How can a small protein cover a long, oily strip of helical surface while also accommodating the charged side chains along its edges? That is the problem posed by this site on Internal head protein, shown here as a sequence that may be a single domain.

Target sequence: MKTFKEFAAKTTITESSHGMEVKLGMALAEAERLFSRIKELAAAVDPSSFKGDQTKVKALLALCSDAGEIAKNGSKMKKRLEDLK

The starting design is a 67-residue minibinder with two helices lying along the site.

Starting binder sequence: LRRRRRIIVRNAASMRRTLKRMRRRIAAIFAGSEDDPDGRRLAREFYRLLDELDDVLDFIQSLAEDD

Predicted starting complex, target first:
Amino acid sequence: MKTFKEFAAKTTITESSHGMEVKLGMALAEAERLFSRIKELAAAVDPSSFKGDQTKVKALLALCSDAGEIAKNGSKMKKRLEDLK
Amino acid sequence: LRRRRRIIVRNAASMRRTLKRMRRRIAAIFAGSEDDPDGRRLAREFYRLLDELDDVLDFIQSLAEDD
């Protein structure tokens, strides 16, 4: 069972439009926390352990690029939620 | 209101596609790491975080699609 599902299950919020905004905000905050942890983990990868394997070097660069894209999309979604208010 | 929720759902869907690519990148990065317990631990944590994020995004999509 995923940690977020436990988090969501503990949240007793009404199904009104206001309650949905609160749930979306909480989910977006959790997503942002996960983005940060993923970025930290990617930064912890030591490319010297690749021993010159270009496939791994390219994969790491692509992973870091993808992590940036995720963070950018997360900020976009958060901004859209703020616009709902 | 419905238009703004559709944008959120669309962004979440795009992010989930990116997570699939990231899973492939991680597999490539840690390929052949059977003898590297630190590498195996790092790969597991990556997959764990990606799974958690995918669940959060799925929740966001489900919530926004329920009028």

The structures and binding outcomes described here all come from computational prediction, and none has been measured. Each variant is made from, and compared with, the best design so far, called the parent sequence. Substitutions are always in the binder, and target residues are identified as such.

What happens with M22K, in the first helix, where methionine rests against target L63, D66 and A67? The substitution is predicted to impair binding severely, and the parent sequence stays. Lysine forms a salt bridge with target D66 but loses target L63 and A67. The new ion pair probably cannot repay the cost of giving up nonpolar packing.

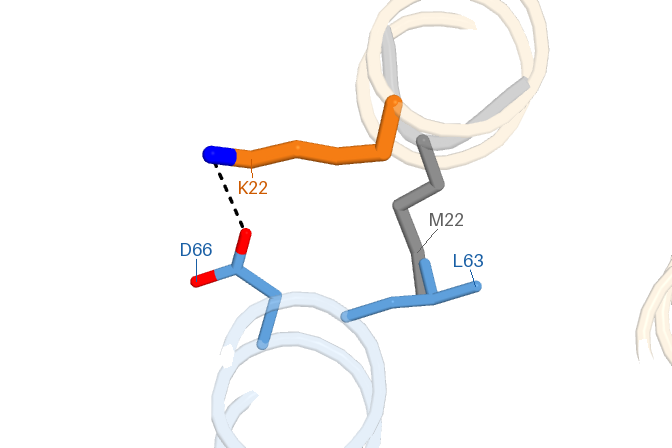
M22K beside target L63 and D66, with the old binder laid onto the new pose, the old side chain gray, the new one orange and target residues blue. These views use one predicted model apiece and draw its polar contacts as dashes; the discussion ignores those that don't recur across predictions.

In the second helix, binder L42 touches target V45, and binder L53 meets target A31, L34 and F35. How do L42T and L53A fare together? This variant is a better predicted binder and becomes the parent sequence. T42 touches target L41, A53 keeps target L34 and F35, and binder L57 now reaches target F35 too. Smaller side chains may let the helix settle more comfortably, though neither substitution can be credited alone.

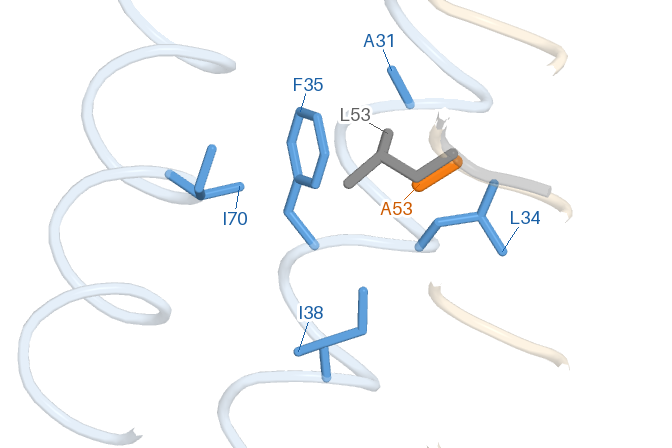
L53A with target A31, L34, F35, I38 and I70.

Binder A28 only grazes target K56 and A59, while binder I60 lies against target L24, A27 and L28. What follows from A28V with I60M? The pair is predicted to improve binding, and both are carried forward. Valine packs against target T55 and A59, and methionine keeps the isoleucine's partners while adding target M77. Binder R4 also gains a salt bridge to target E21. Fuller packing toward both ends of the site is a plausible cause.

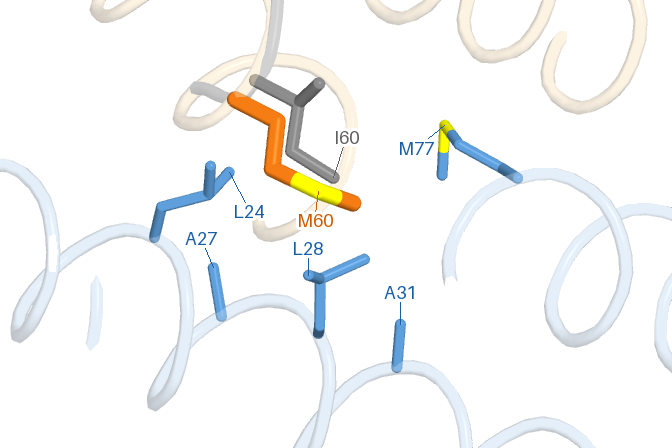
I60M among target L24, A27, L28, A31 and M77.

What is the effect of I7A with F46L, when the isoleucine touches target R80, L81 and L84 and the phenylalanine spans target L41, A42, V45 and L63? Predicted binding is about the same, so the parent sequence is kept. A7 retains only target R80, and L46 only target L41. New packing elsewhere, including binder L50 against target I38, may offset the losses.

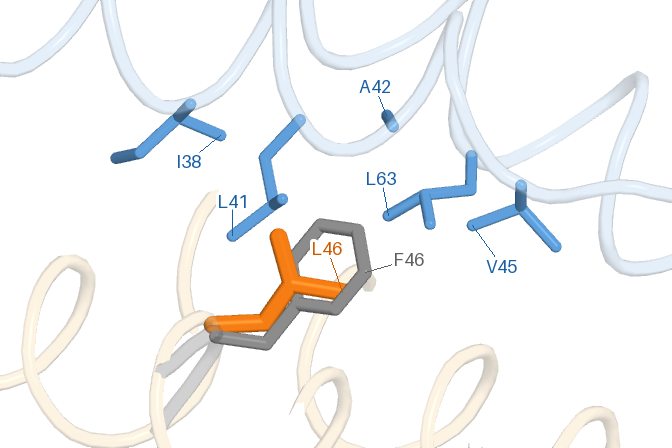
F46L with target I38, L41, A42, V45 and L63.

Binder M15, midway along the first helix, sits among target F35, I70, N73 and M77. How does M15K compare? It is a poorer predicted binder and is dropped. Lysine keeps those neighbors except target M77. Its hydrocarbon stem can imitate methionine, but its charged tip is probably costly in such nonpolar surroundings.

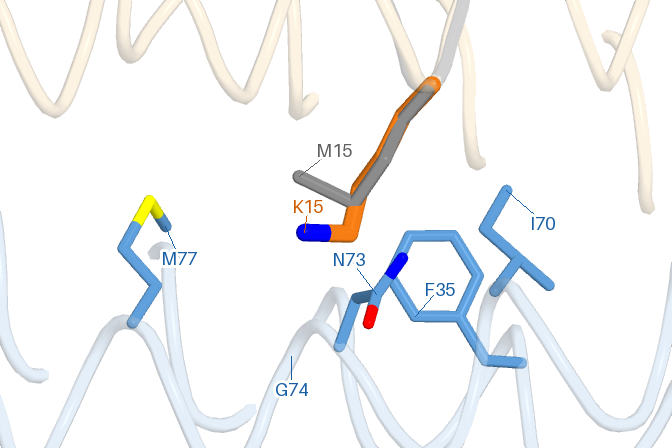
M15K among target F35, I70, N73, G74 and M77.

Binder R4 pairs with target E21 and leans on target L81 and L84, whereas the binder's own D66 has no lasting partner. What do R4F and D66Y do? Together they are predicted to impair binding, and neither is kept. F4 lies against target R80, L81 and L84, and Y66 finds target M20, but the salt bridge disappears and binder I7 and I8 both lose target L81. Those losses may outweigh the aromatic packing, although either substitution could be responsible.

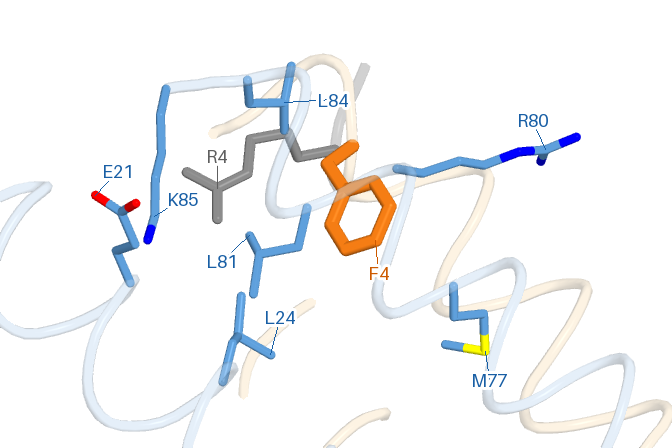
R4F with nearby target residues, including E21, R80, L81 and L84.

Suppose I7L is combined with V28A, changing the isoleucine beside target R80, L81 and L84 and the valine beside target T55 and A59. What results? Predicted binding hardly moves, and the parent sequence stands. Leucine keeps target R80 and L81, while alanine again just brushes target K56 and A59. This hints that valine at position 28 is dispensable, unless the leucine compensates for its removal.

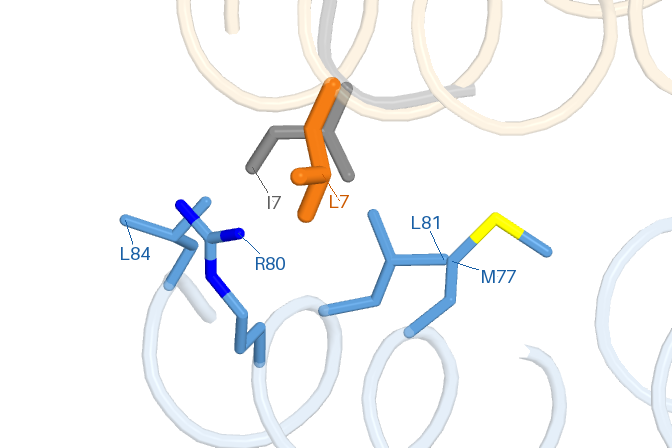
I7L beside target M77, R80, L81 and L84.

Binder M22 contacts target L63, D66 and A67, and binder F59 in the second helix covers target F4, A8, K23 and A27. How does M22N with F59A turn out? The variant is a far poorer predicted binder and is discarded. Asparagine holds only target L63, and alanine makes no consistent contact. Stripping hydrophobic surface from both helices is the likely cause. The result agrees with M22K, but leaves the separate importance of F59 unknown.

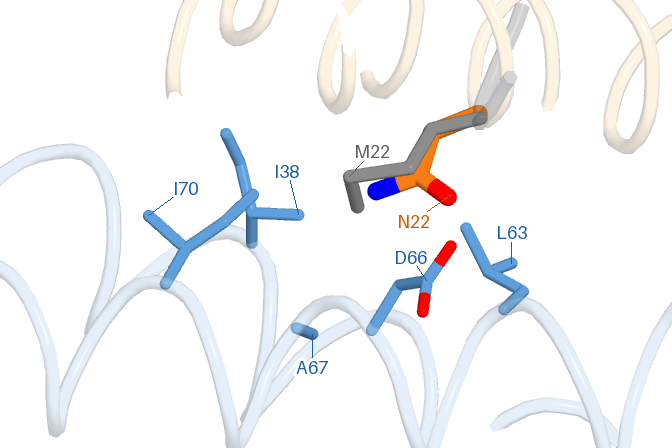
M22N with target I38, L63, D66, A67 and I70.

What does R4A do alone, replacing the arginine that reaches target E21, L81 and L84? It is predicted to impair binding, so arginine stays. Alanine has no salt bridge and scarcely reaches the two target leucines. The arginine side chain evidently contributes, but this variant removes charge and bulk together and cannot distinguish their roles.

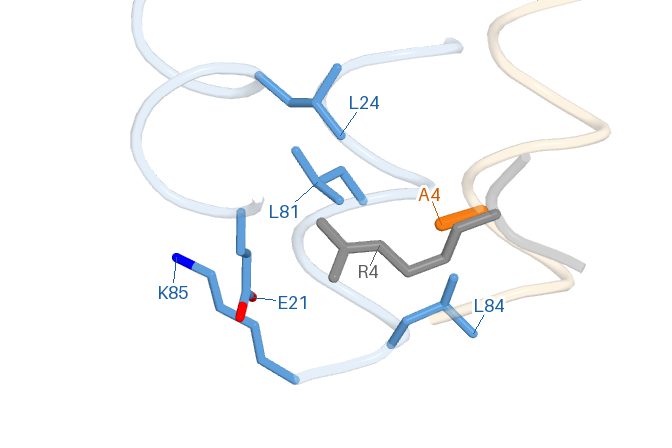
R4A with target E21, L24, L81, L84 and K85.

Binder L1 lies in a loop at the start of the chain, with no stable contact to the target. What comes of L1N? The variant is a better predicted binder and becomes the parent sequence. Asparagine has no stable partner either, so the contacts do not explain the result. A polar residue may simply suit an exposed chain end.

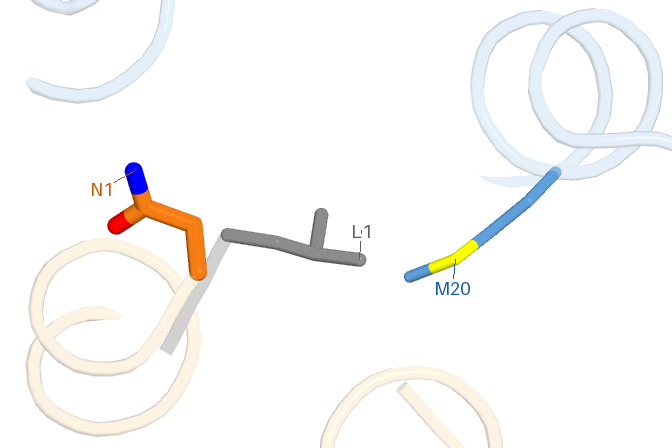
L1N shown with target M20.

How does the design respond to M15L with R21L, given that the methionine touches target F35, I70, N73 and M77 and the arginine pairs with target D66? Predicted binding is essentially unchanged, and neither substitution is adopted. L15 keeps target F35 and I70, L21 only skims target D66, and binder M22 gains target I70. Because leucine also gives up target M77, the earlier trouble with M15K more likely arose from charge than from that missing contact.

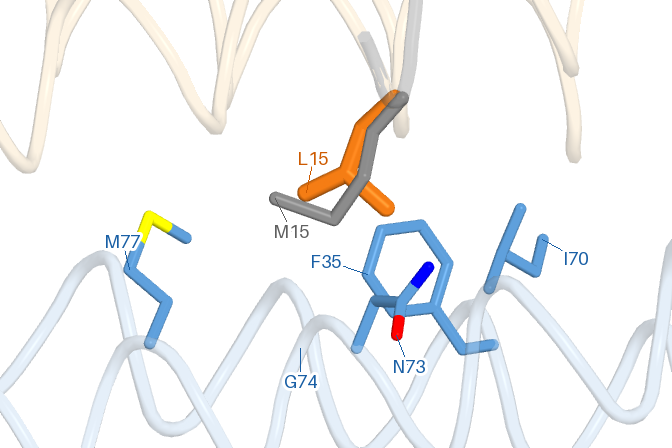
M15L among target F35, I70, N73, G74 and M77.

Binder I8 touches target L24 and L81, and binder L63, late in the second helix, meets target M20, K23 and L24. Where do I8L and L63N lead? They are predicted to impair binding and are set aside. L8 keeps the old partners and adds target M77, while N63 retains only target M20. Lost nonpolar packing at binder position 63 seems the likelier cause, though it is not tested alone.

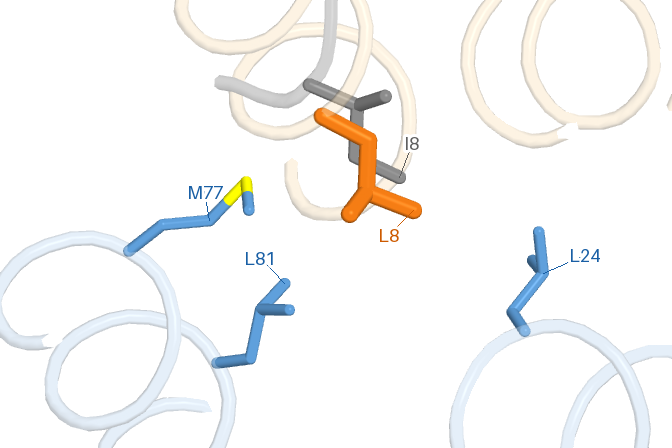
I8L beside target L24, M77 and L81.

Near the end of the first helix, binder I29 nestles among target F50, A59, L60 and L63. What does I29W bring? It gives a much poorer predicted binder, and isoleucine remains. Tryptophan touches target V45 and F50 but loses the rest of the pocket. The ring is probably too large to fit where the compact, branched side chain sits.

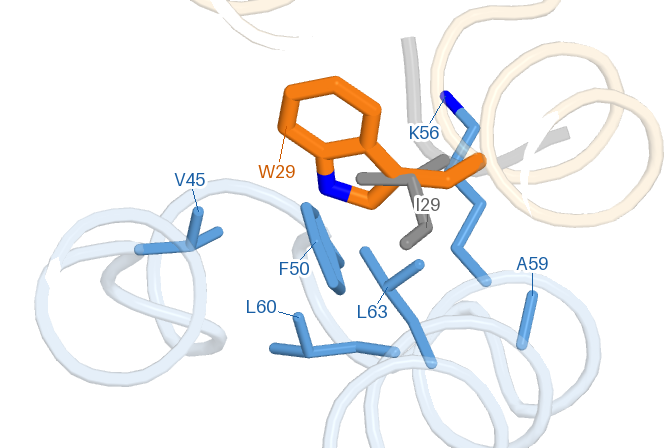
I29W with target V45, F50, K56, A59, L60 and L63.

Binder R25 lies along target A62 and L63 and forms a salt bridge with target D66. What if R25H is paired with F46V, replacing the ring against target L41, A42, V45 and L63? The combination is predicted to impair binding and is not kept. Histidine preserves the packing, adds target A59 and trades the salt bridge for a hydrogen bond, while valine touches only target L41. Leucine at position 46 lost the same contacts without a net penalty, so the missing ion pair may matter, as may valine's smaller size and lower helix propensity.

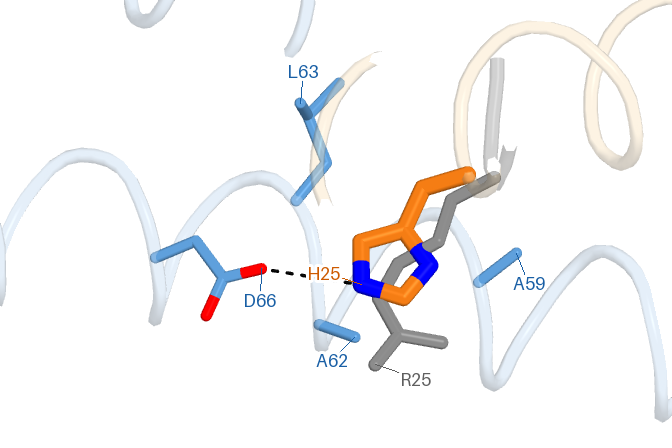
R25H beside target A59, A62, L63 and D66.

What about T18R with R25Q, when the threonine touches target D66 and I70 and the arginine engages target A62, L63 and D66? The variant is about level with the parent sequence in predicted binding and does not replace it. Glutamine keeps the packing but loses the salt bridge, while R18 forms its own with target D66 and also touches target E69 and I70. One arginine may be standing in for the other, though a new ion pair between binder D58 and target K5 could also help.

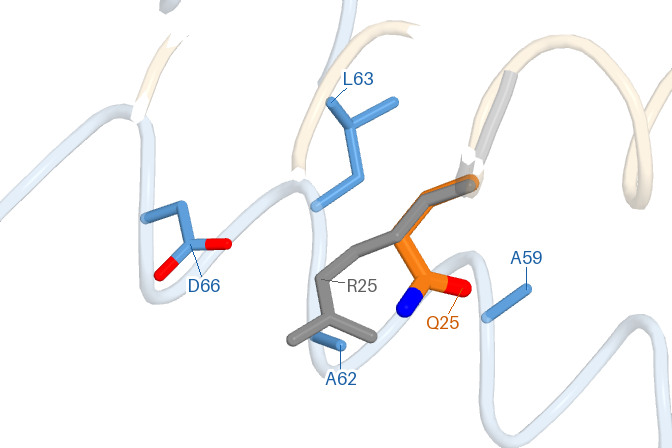
R25Q beside target A59, A62, L63 and D66.

In the current parent sequence, binder R4 pairs with target E21 and rests on target L81. How does R4I fare? It is a poorer predicted binder, and arginine is retained. Isoleucine still touches target L81, but the salt bridge is gone and binder I8 loses that same leucine. Aromatic, small and branched replacements all lack the link to target E21, which suggests that the charge is what counts.

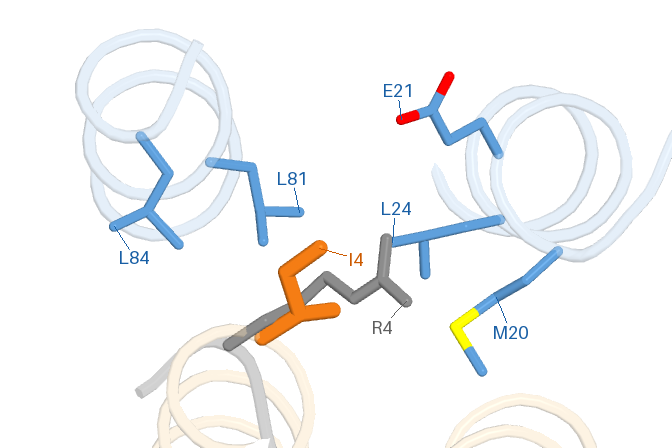
R4I with target M20, E21, L24, L81 and L84.

Binder I29 contacts target F50, A59, L60 and L63, and binder F46 contacts target L41, A42, V45 and L63. What is the outcome of I29Q with F46W? The pair is predicted to impair binding, leaving the parent sequence in place. Glutamine keeps only target F50, while tryptophan exchanges target V45 for target I38 and holds the other partners. A polar amide probably suits the greasy pocket around position 29 badly, although the tryptophan may share the blame.

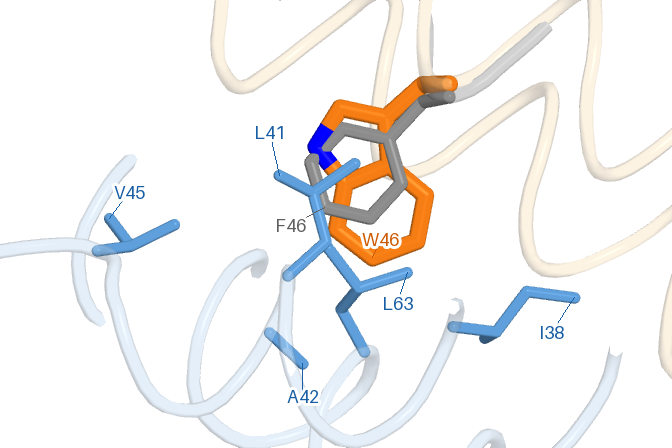
F46W with target I38, L41, A42, V45 and L63.

The best design overall carries L1N, A28V, L42T, L53A and I60M, and it is a far better predicted binder than the starting design.

Final binder sequence: NRRRRRIIVRNAASMRRTLKRMRRRIAVIFAGSEDDPDGRRTAREFYRLLDEADDVLDFMQSLAEDD

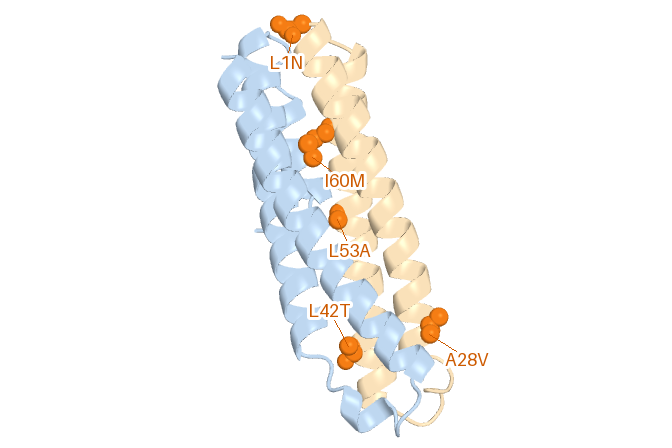
The whole final complex, with the target pale blue, the binder pale orange and the side chains that differ from the start as orange spheres.

For this target, the predictions favor a continuous nonpolar face with side chains sized to their pockets. On the binder's first helix, that means methionine at 22 against target L63 and A67, isoleucine at 29 beside target F50 and L60, and methionine or perhaps leucine at 15 against target F35 and I70. On the second helix, they favor threonine at 42 together with alanine at 53, and methionine at 60, whose benefit appears alongside valine at 28. Binder F59 and L63 look worth keeping, and position 46 appears to accept phenylalanine or leucine, though all of this second-helix evidence comes from paired substitutions.

At the edges, the predictions favor arginine at binder position 4 facing target E21, and an arginine within reach of target D66, from position 25 or possibly 18. They also prefer asparagine to leucine at the binder's free first position. They disfavor charged or amide side chains in the nonpolar pockets, a ring as large as tryptophan at 29, and nonpolar replacements for the arginine at 4.